The target was a bacterial cupin, or one domain of it: MKKRKTPKKPGRAARKPPPGKPSAGKKPSTSDPLLAPIEGADRRSVGGVRIDILRAGNGRIKRVVYPPGFRWSTHMKPMVGTSLCMHAHVGFLARGRIRGEYGDGCAYEFAAPRALVIEPGHDGWVVGDEPAVLIQFDAEDETARQFGLPEEHRHARA

The starting binder was this nanobody: QVQLVESGGGSVQAGGSLRLSCAASGSISSILALGWFRQAPGKEREGVAALLTVFGGSYYANSVKGRFTVSLDNAKNTVYLQMNSLKPEDTALYYCAAWTGENFRLLSEDGVDYWGQGTQVTVSA

Folding the sequences together gives this model.
């Protein structure tokens, strides 16, 4: 039997939009260069996250827009199936604030503008009501190795 | 439609290495993740390794961590499984898998949209 899930219909409460994503029902702002379309980019959306991808030699340059309320363990973990995000993030946080925790309890917080490195083995989330815009450099499955990062963050102290 | 074709299986002694390949063709821009499963005789098919094509990152079953590496060649649309330090319990029919919808879980058969035909790996003691 095919699973037919009727999506929740948005048409019940047109006059009283709930709090949350402020861009619902609005035209995208063309005055914000951090969110405007990127010529030549391959555009994807996964787990509520918008990603624009440009190939760069052996790797990629990505603009990743995390919406307010995004948390990896809520929005990506059900698809990925691991306890923590095992992708390394190397890039520049151009807007917003993110916080996260590694499996050993170490925590991080970055506020734009900030160059950053987040090692594999983290849960991360957006702080506040603005989206986080992260410009990332990666090599898909080779990102940690190509940047000389560990396969997983560890604090090996007794 | 996505087609997946595995190759590179064979026989090897314990401690040896093999490299499996899976060439993807068709609607490959729809692929969100690629991975490898295996089925030993008399056992359930189990996830081995996978990678997310959009976000990046590679993921492994505990039984193969440190020995197997999954990788992607975007120019050839080919995912590889490098298998080192092979053990007799790695003997299985190995399958390539693709996920195109968001309703899936890596290393689980749930939500796998396309399967390859399988390639046999036999590791002798």
């Amino acid at each position: 039997m095919k699973k037919r899930k009727t999506p929740k219909k948005p048409g019940r409460a047109a006059r009283k939009p709930p709090p949350g994503k402020p861009s619902a029902g609005k035209k995208p702002s063309t005055s914000d260069p951090l969110l405007a379309p990127i010529e030549g980019a391959d555009r994807r959306s996964v787990g509520g996250v918008r990603i624009d991808i440009l190939r760069a030699g052996n790797g990629r340059i990505k603009r990743v827009v995390y919406p307010p309320g995004f948390r990896w363990s809520t929005h990506m973990k059900p698809m990925v199936g691991t306890s923590l995000c095992m992708h390394a993030h190397v890039g520049f946080l151009a807007r917003g604030r993110i916080r996260g925790e590694y499996g050993d309890g170490c925590a991080y917080e970055f506020a734009a503008p900030r160059a950053l490195v987040i090692e594999p083995g983290h849960d991360g989330w957006v702080v506040g009501d603005e989206p986080a815009v992260l410009i990332q450099f990666d090599a898909e499955d080779e990102t940690a190795r190509q940047f000389g990062l560990p396969e997983e963050h560890r604090h090996a102290r007794a | 439609q996505v087609q997946l074709v595995e190759s590179g299986g064979g026989s090897v002694q314990a401690g040896g290495s093999l490299r499996l390949s899976c060439a993807a063709s068709g609607s490959i821009s729809s692929i969100l993740a690629l991975g490898w499963f295996r089925q030993a005789p008399g056992k359930e098919r189990e996830g081995v390794a996978a990678l997310l094509t959009v976000f990046g990152g590679s993921y492994y079953a505990n039984s193969v961590k440190g020995r197997f590496t999954v990788s992607l060649d975007n120019a050839k649309n080919t995912v590889y499984l490098q298998m080192n330090s092979l053990k007799p319990e790695d003997t299985a029919l190995y399958y390539c898998a693709a996920w195109t919808g968001e309703n899936f879980r890596l290393l689980s058969e749930d939500g796998v949209d396309y399967w390859g035909q399988g390639t046999q790996v036999t590791v002798s003691a």

The site comprised target strands bearing Asp42 to Val46, Ile51, Ile53, Arg60 and Lys62, a helical patch around Met76, Met79 and Val80, and loops carrying His87 and Glu140. Initially, the binder's CDR1 met target Arg44, CDR2 lay against the strands and helix, and CDR3 reached Val46, Met79 and Val80. Numbering is sequential along each chain and follows no antibody scheme. All structures, and all gains, losses and ties, were computed rather than measured.

## Variant 1: position 55

Changing binder Phe55 to Met, in CDR2, was predicted to boost binding greatly, making this the incumbent, or best design so far. Methionine gave up target Val49 but still lay against Val46, Ile51 and Met76, with backbone hydrogen bonds to Lys62 and His87. A flexible chain may have fitted this hydrophobic patch more easily, though the contacts hardly explained so large a gain.

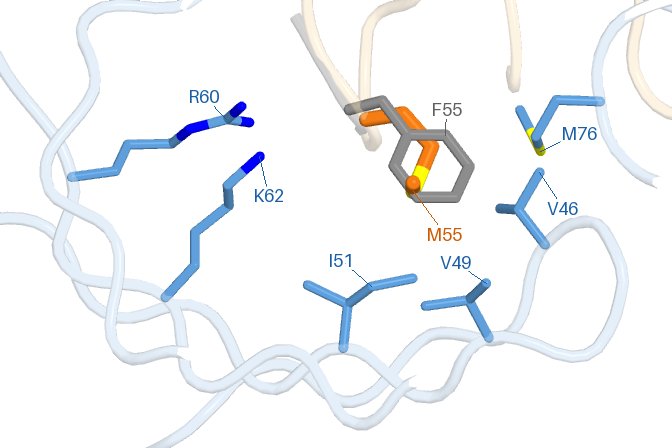
Phe55 (gray) to Met (orange), with target residues including Val46, Val49, Ile51 and Met76 in blue. Here and below, any dashes link polar atoms that lie close in one sampled model; a bond that most other predictions lack is treated as absent in the text.

## Variant 2: position 106

With Leu106 to Phe in CDR3, predicted affinity fell sharply, and the incumbent stood. Leucine had rested on target Val80 while its backbone hydrogen-bonded to that of Met79. The variant could not be placed reliably on the target, perhaps because the ring disrupted this close approach.

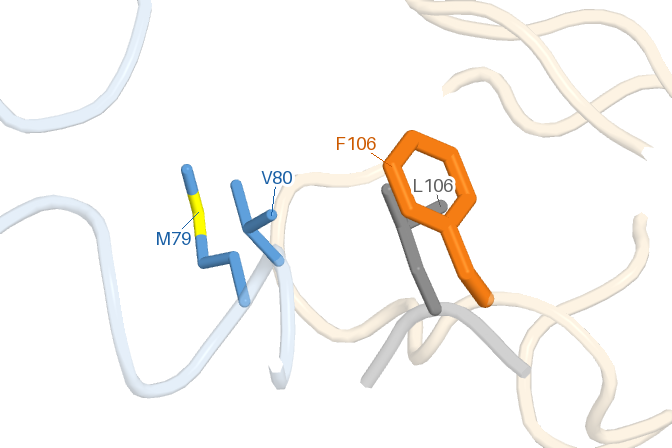
Leu106 to Phe, beside target Met79 and Val80.

## Variant 3: position 105

Arg105 to Ala, also in CDR3, was predicted to be harmful and was dropped. Arginine had leaned on target Gly81. Alanine instead made a main-chain hydrogen bond with target Met79, and binder Leu106 added one with Val80, but these apparently did not make up for the long side chain.

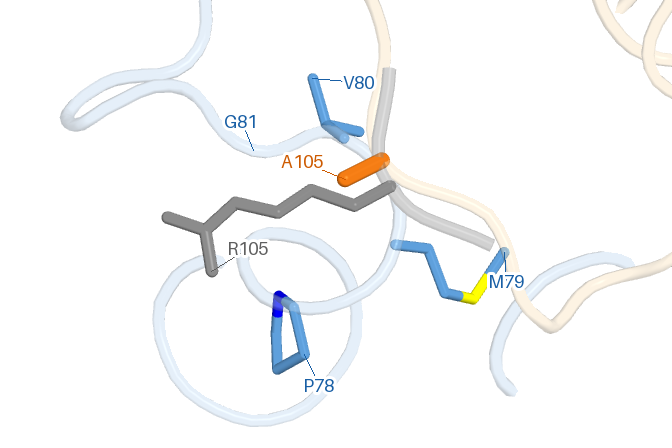
Arg105 to Ala, with target Pro78, Met79, Val80 and Gly81.

## Variant 4: positions 53 and 110

Together, Thr53 to Tyr in CDR2 and Asp110 to Lys in CDR3 raised predicted affinity, and both were kept. Tyrosine preserved the backbone hydrogen bond to target Arg60 and reached target Ile53. Binder Leu32 gained contact with target Arg44, while losses included that between binder Met55 and target Met76. Position 110 made no lasting contact in either form, so tyrosine was the likelier contributor, although the pairing left this unproven.

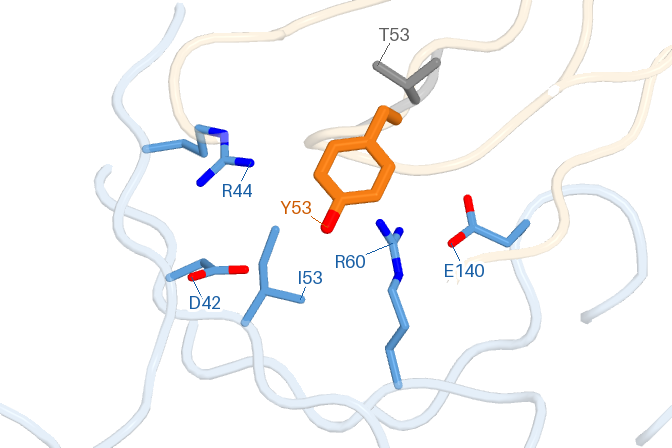
Thr53 to Tyr, among target Asp42, Arg44, Ile53, Arg60 and Glu140.

## Variant 5: position 58

The CDR2 edit Ser58 to Gly was predicted to be helpful and joined the incumbent. Serine had only grazed target Asp141, and glycine had no stable partner. However, binder Tyr53 now settled against target Asp42 and Arg44, and binder Val54 against target Ile53, while the loop lost packing on Val46 and Val49. Glycine's backbone freedom may have let CDR2 reseat itself.

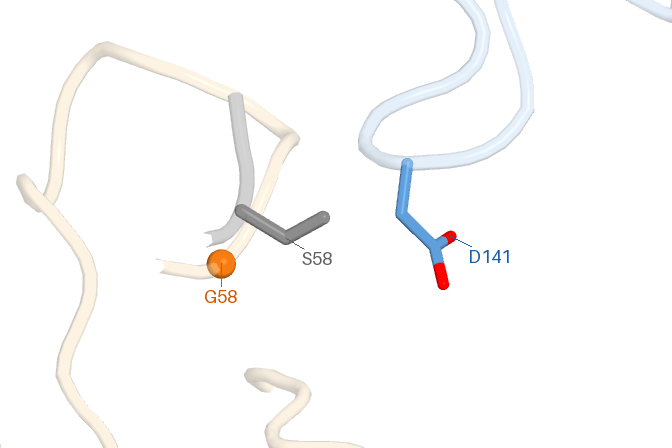
Ser58 to Gly, near target Asp141.

## Variant 6: position 53

Predicted affinity fell when binder Tyr53 was changed to Leu, so tyrosine stayed. It had hydrogen-bonded to target Asp42 and lain across Asp42, Arg44 and Ile53. Leucine retained only the backbone bond to Arg60, suggesting that hydrophobicity alone could not replace the ring's reach and hydroxyl group.

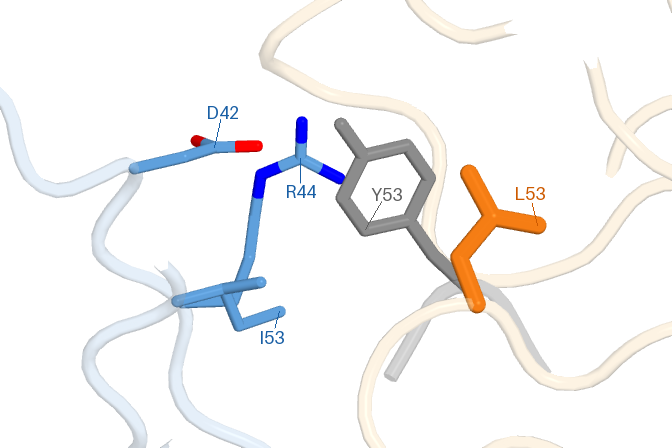
Tyr53 to Leu, with target Asp42, Arg44 and Ile53.

## Variant 7: position 32

Leu32 to Phe, in CDR1, was predicted to diminish binding severely and was rejected. Leucine had brushed target Arg44 and Ser45, whereas phenylalanine pressed against Arg44. Although binder Met55 gained a backbone bond to target His87, binder Tyr53 lost packing on target Asp42 and Ile53, and binder Val54 also left Ile53. The larger residue may have displaced CDR2.

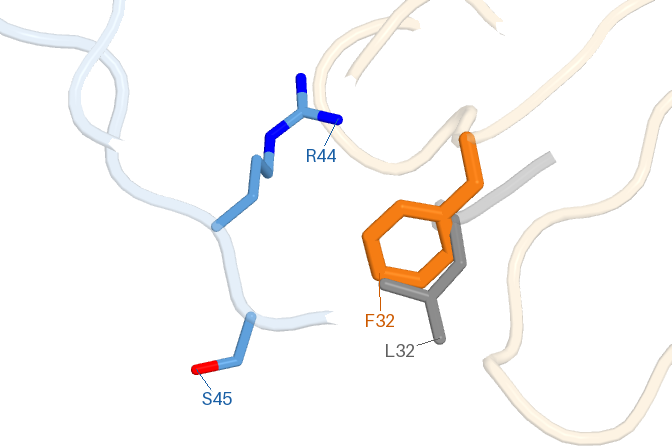
Leu32 to Phe, beside target Arg44 and Ser45.

## Variant 8: positions 53 and 106

Combining Tyr53 to Leu with Leu106 to Pro was predicted to be very harmful, and neither was retained. No dependable bound structure emerged. Leucine lacked the ring that had covered target Asp42, Arg44 and Ile53, and proline, rigid and without an amide hydrogen, could have spoiled the backbone pairing with target Met79.

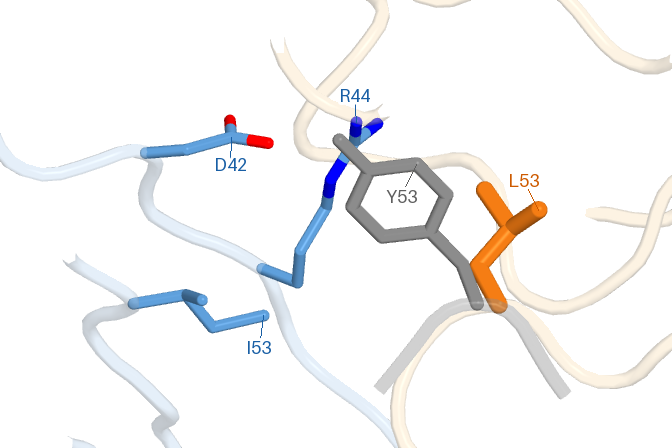
Tyr53 to Leu, shown against target Asp42, Arg44 and Ile53.

## Variant 9: positions 52 and 102

Leu52 to Met in CDR2, with Glu102 to Asn in CDR3, was predicted to boost binding, and this variant became the incumbent. Leucine had scarcely reached target Met76 and Val80, whereas methionine nestled against Val46 and Met76. Asparagine kept glutamate's contact with target Val46 and its hydrogen bond to the Gly47 backbone, and added one to the Ser45 backbone, as suits an amide that both donates and accepts. Either edit, or both, could have been responsible.

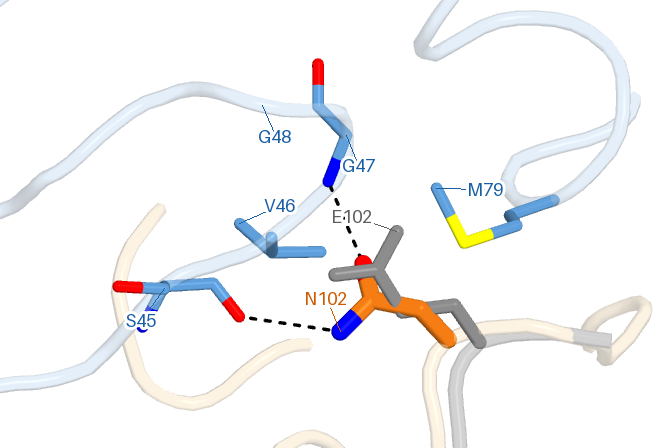
Glu102 to Asn, with target Ser45, Val46, Gly47, Gly48 and Met79.

## Variant 10: positions 29 and 57

Predicted affinity hardly moved with Ser29 to Ile in CDR1 and Gly57 to Leu in CDR2, so the incumbent remained. Position 29 held target Arg44 through a backbone hydrogen bond, which survived. Gly57 had skimmed target His87, Glu140 and Asp141. Leucine reached Met86, but binder Gly56 lost its backbone bond to His87, possibly an even trade.

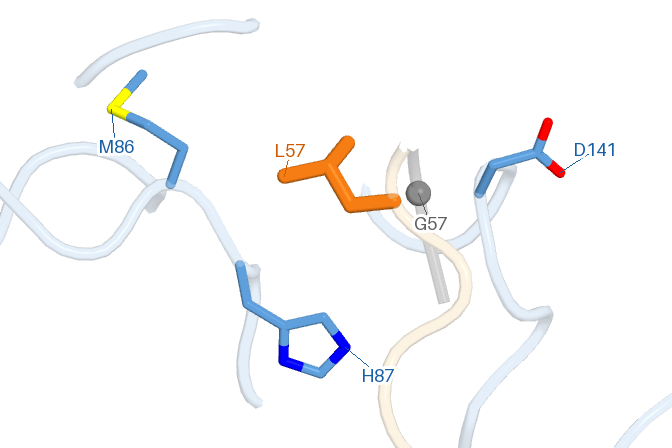
Gly57 to Leu, near target Met86, His87 and Asp141.

## Variant 11: position 57

Binder Gly57 to Arg was predicted to be harmless but offered no clear gain and was not kept. Arginine lay along target Met86 and hydrogen-bonded to its backbone, while binder Gly56 again lost its bond to His87. Two very different side chains thus seemed to pay the same price for a new contact.

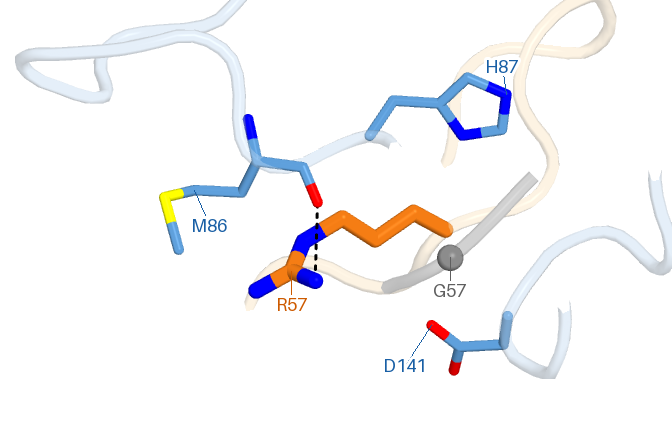
Gly57 to Arg, near target Met86, His87 and Asp141.

## Variant 12: position 106

Changing binder Leu106 to Asn made predicted affinity fall steeply, and leucine stayed. The variant's position on the target was uncertain. Asparagine is close to leucine in size but polar, so, taken with the phenylalanine result, this suggested that the surface at target Met79 and Val80 required both nonpolar character and a particular shape.

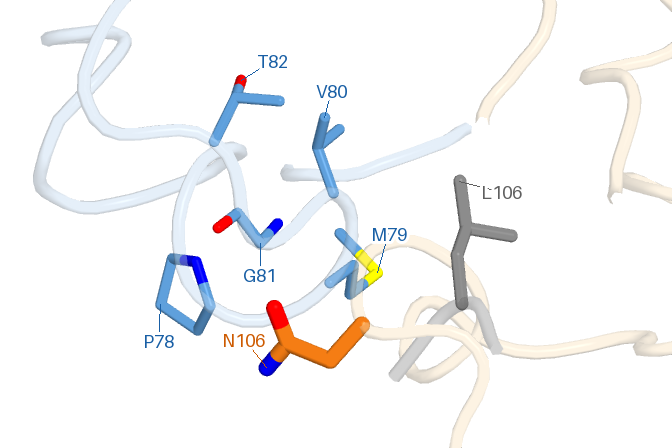
Leu106 to Asn, overlaid on the earlier design's pose, with target Pro78 through Thr82.

## Variant 13: positions 32 and 56

Leu32 to Phe in CDR1 plus Gly56 to Ala in CDR2 was predicted to diminish binding greatly, and both were discarded. Alanine kept the backbone bond to target His87 and touched Glu140. Phenylalanine lost leucine's packing on target Arg44 and only grazed Ser45. Binder Ile28 and Ser29 lost their backbone bonds to Arg44, and framework Asn74 its bond to target Glu140. Variant 7 cast suspicion on phenylalanine, but alanine's own effect was unknown.

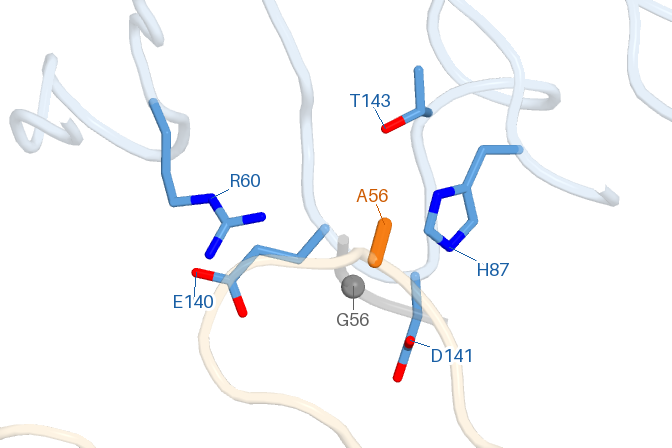
Gly56 to Ala, among target Arg60, His87, Glu140, Asp141 and Thr143.

## Variant 14: positions 53 and 55

The CDR2 pair Tyr53 to Glu and Met55 to Tyr left predicted affinity about level, and the incumbent held. Glutamate kept only the backbone bond to target Arg60, and binder Ile28, Met52 and Val54 also shed contacts. Tyr55 preserved methionine's packing on target His87, reached Met76 and hydrogen-bonded to Trp72. These gains may have offset the losses, but neither edit was tried alone.

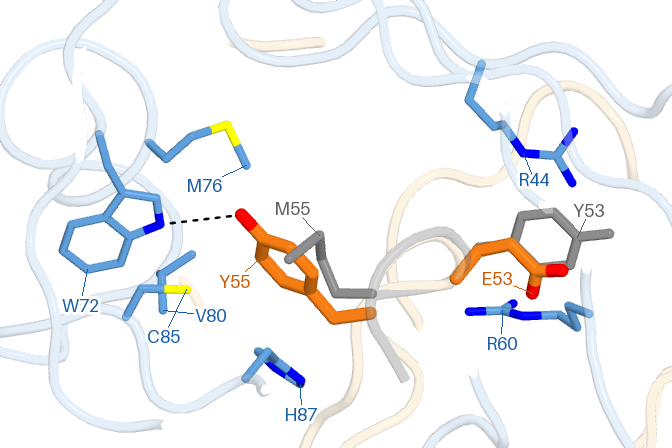
Met55 to Tyr and Tyr53 to Glu, with target Arg44, Arg60, Trp72, Met76 and His87.

## Variant 15: positions 29 and 59

Ser29 to Thr in CDR1 and Tyr59 to Ile in CDR2 were predicted to be jointly neutral and were not adopted. Threonine maintained the backbone bond to target Arg44. Isoleucine still covered target Val80 and Thr82 but lacked tyrosine's hydrogen bond to His87. Backbone bonds from binder Ile28 to Arg44 and binder Gly56 to His87 also vanished, and the contacts did not reveal why this cost so little.

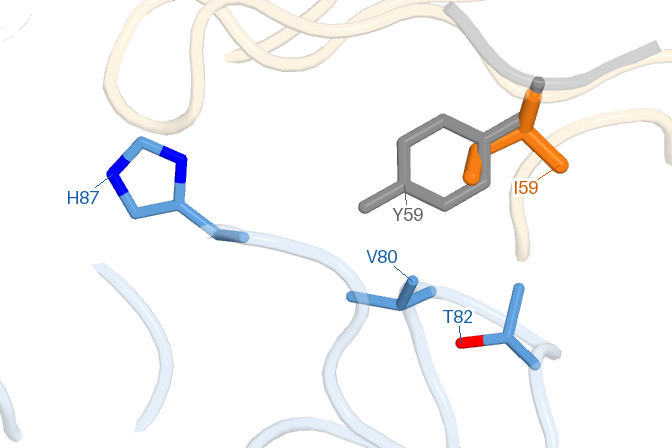
Tyr59 to Ile, beside target Val80, Thr82 and His87.

## What the predictions favored

The best design was variant 9, with predicted affinity far above that of the starting nanobody: QVQLVESGGGSVQAGGSLRLSCAASGSISSILALGWFRQAPGKEREGVAALMYVMGGGYYANSVKGRFTVSLDNAKNTVYLQMNSLKPEDTALYYCAAWTGNNFRLLSEKGVDYWGQGTQVTVSA

It carried Leu52 to Met, Thr53 to Tyr, Phe55 to Met, Ser58 to Gly, Glu102 to Asn and Asp110 to Lys, and its interface was modelled with confidence.

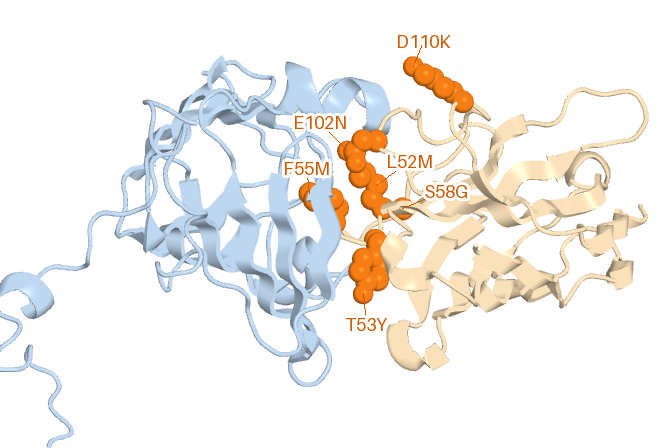
The final complex, with the target pale blue, the binder pale orange and side chains that differ from the start as orange spheres.

The predictions favored a binder centred on CDR2, with tyrosine at 53 spanning target Asp42, Arg44 and Ile53, nonpolar Val54 beside it, flexible methionine at 55 and glycine at 58. Binder Met52 and Asn102 were favored as a pair, one supplying hydrophobic packing and the other an amide for the target's backbone. In CDR3, the target's helical patch preferred aliphatic leucine at 106, and arginine over alanine at 105. CDR1 held target Arg44 through backbone bonds and the modestly sized Leu32.

Binder positions 29, 57 and 59 tolerated the changes tried, without predicted benefit. The edits to avoid were phenylalanine at 32, leucine at 53, alanine at 105, and an aromatic or polar residue at 106, with proline there also suspect. A new contact was no assurance of higher predicted affinity when neighbouring residues lost theirs.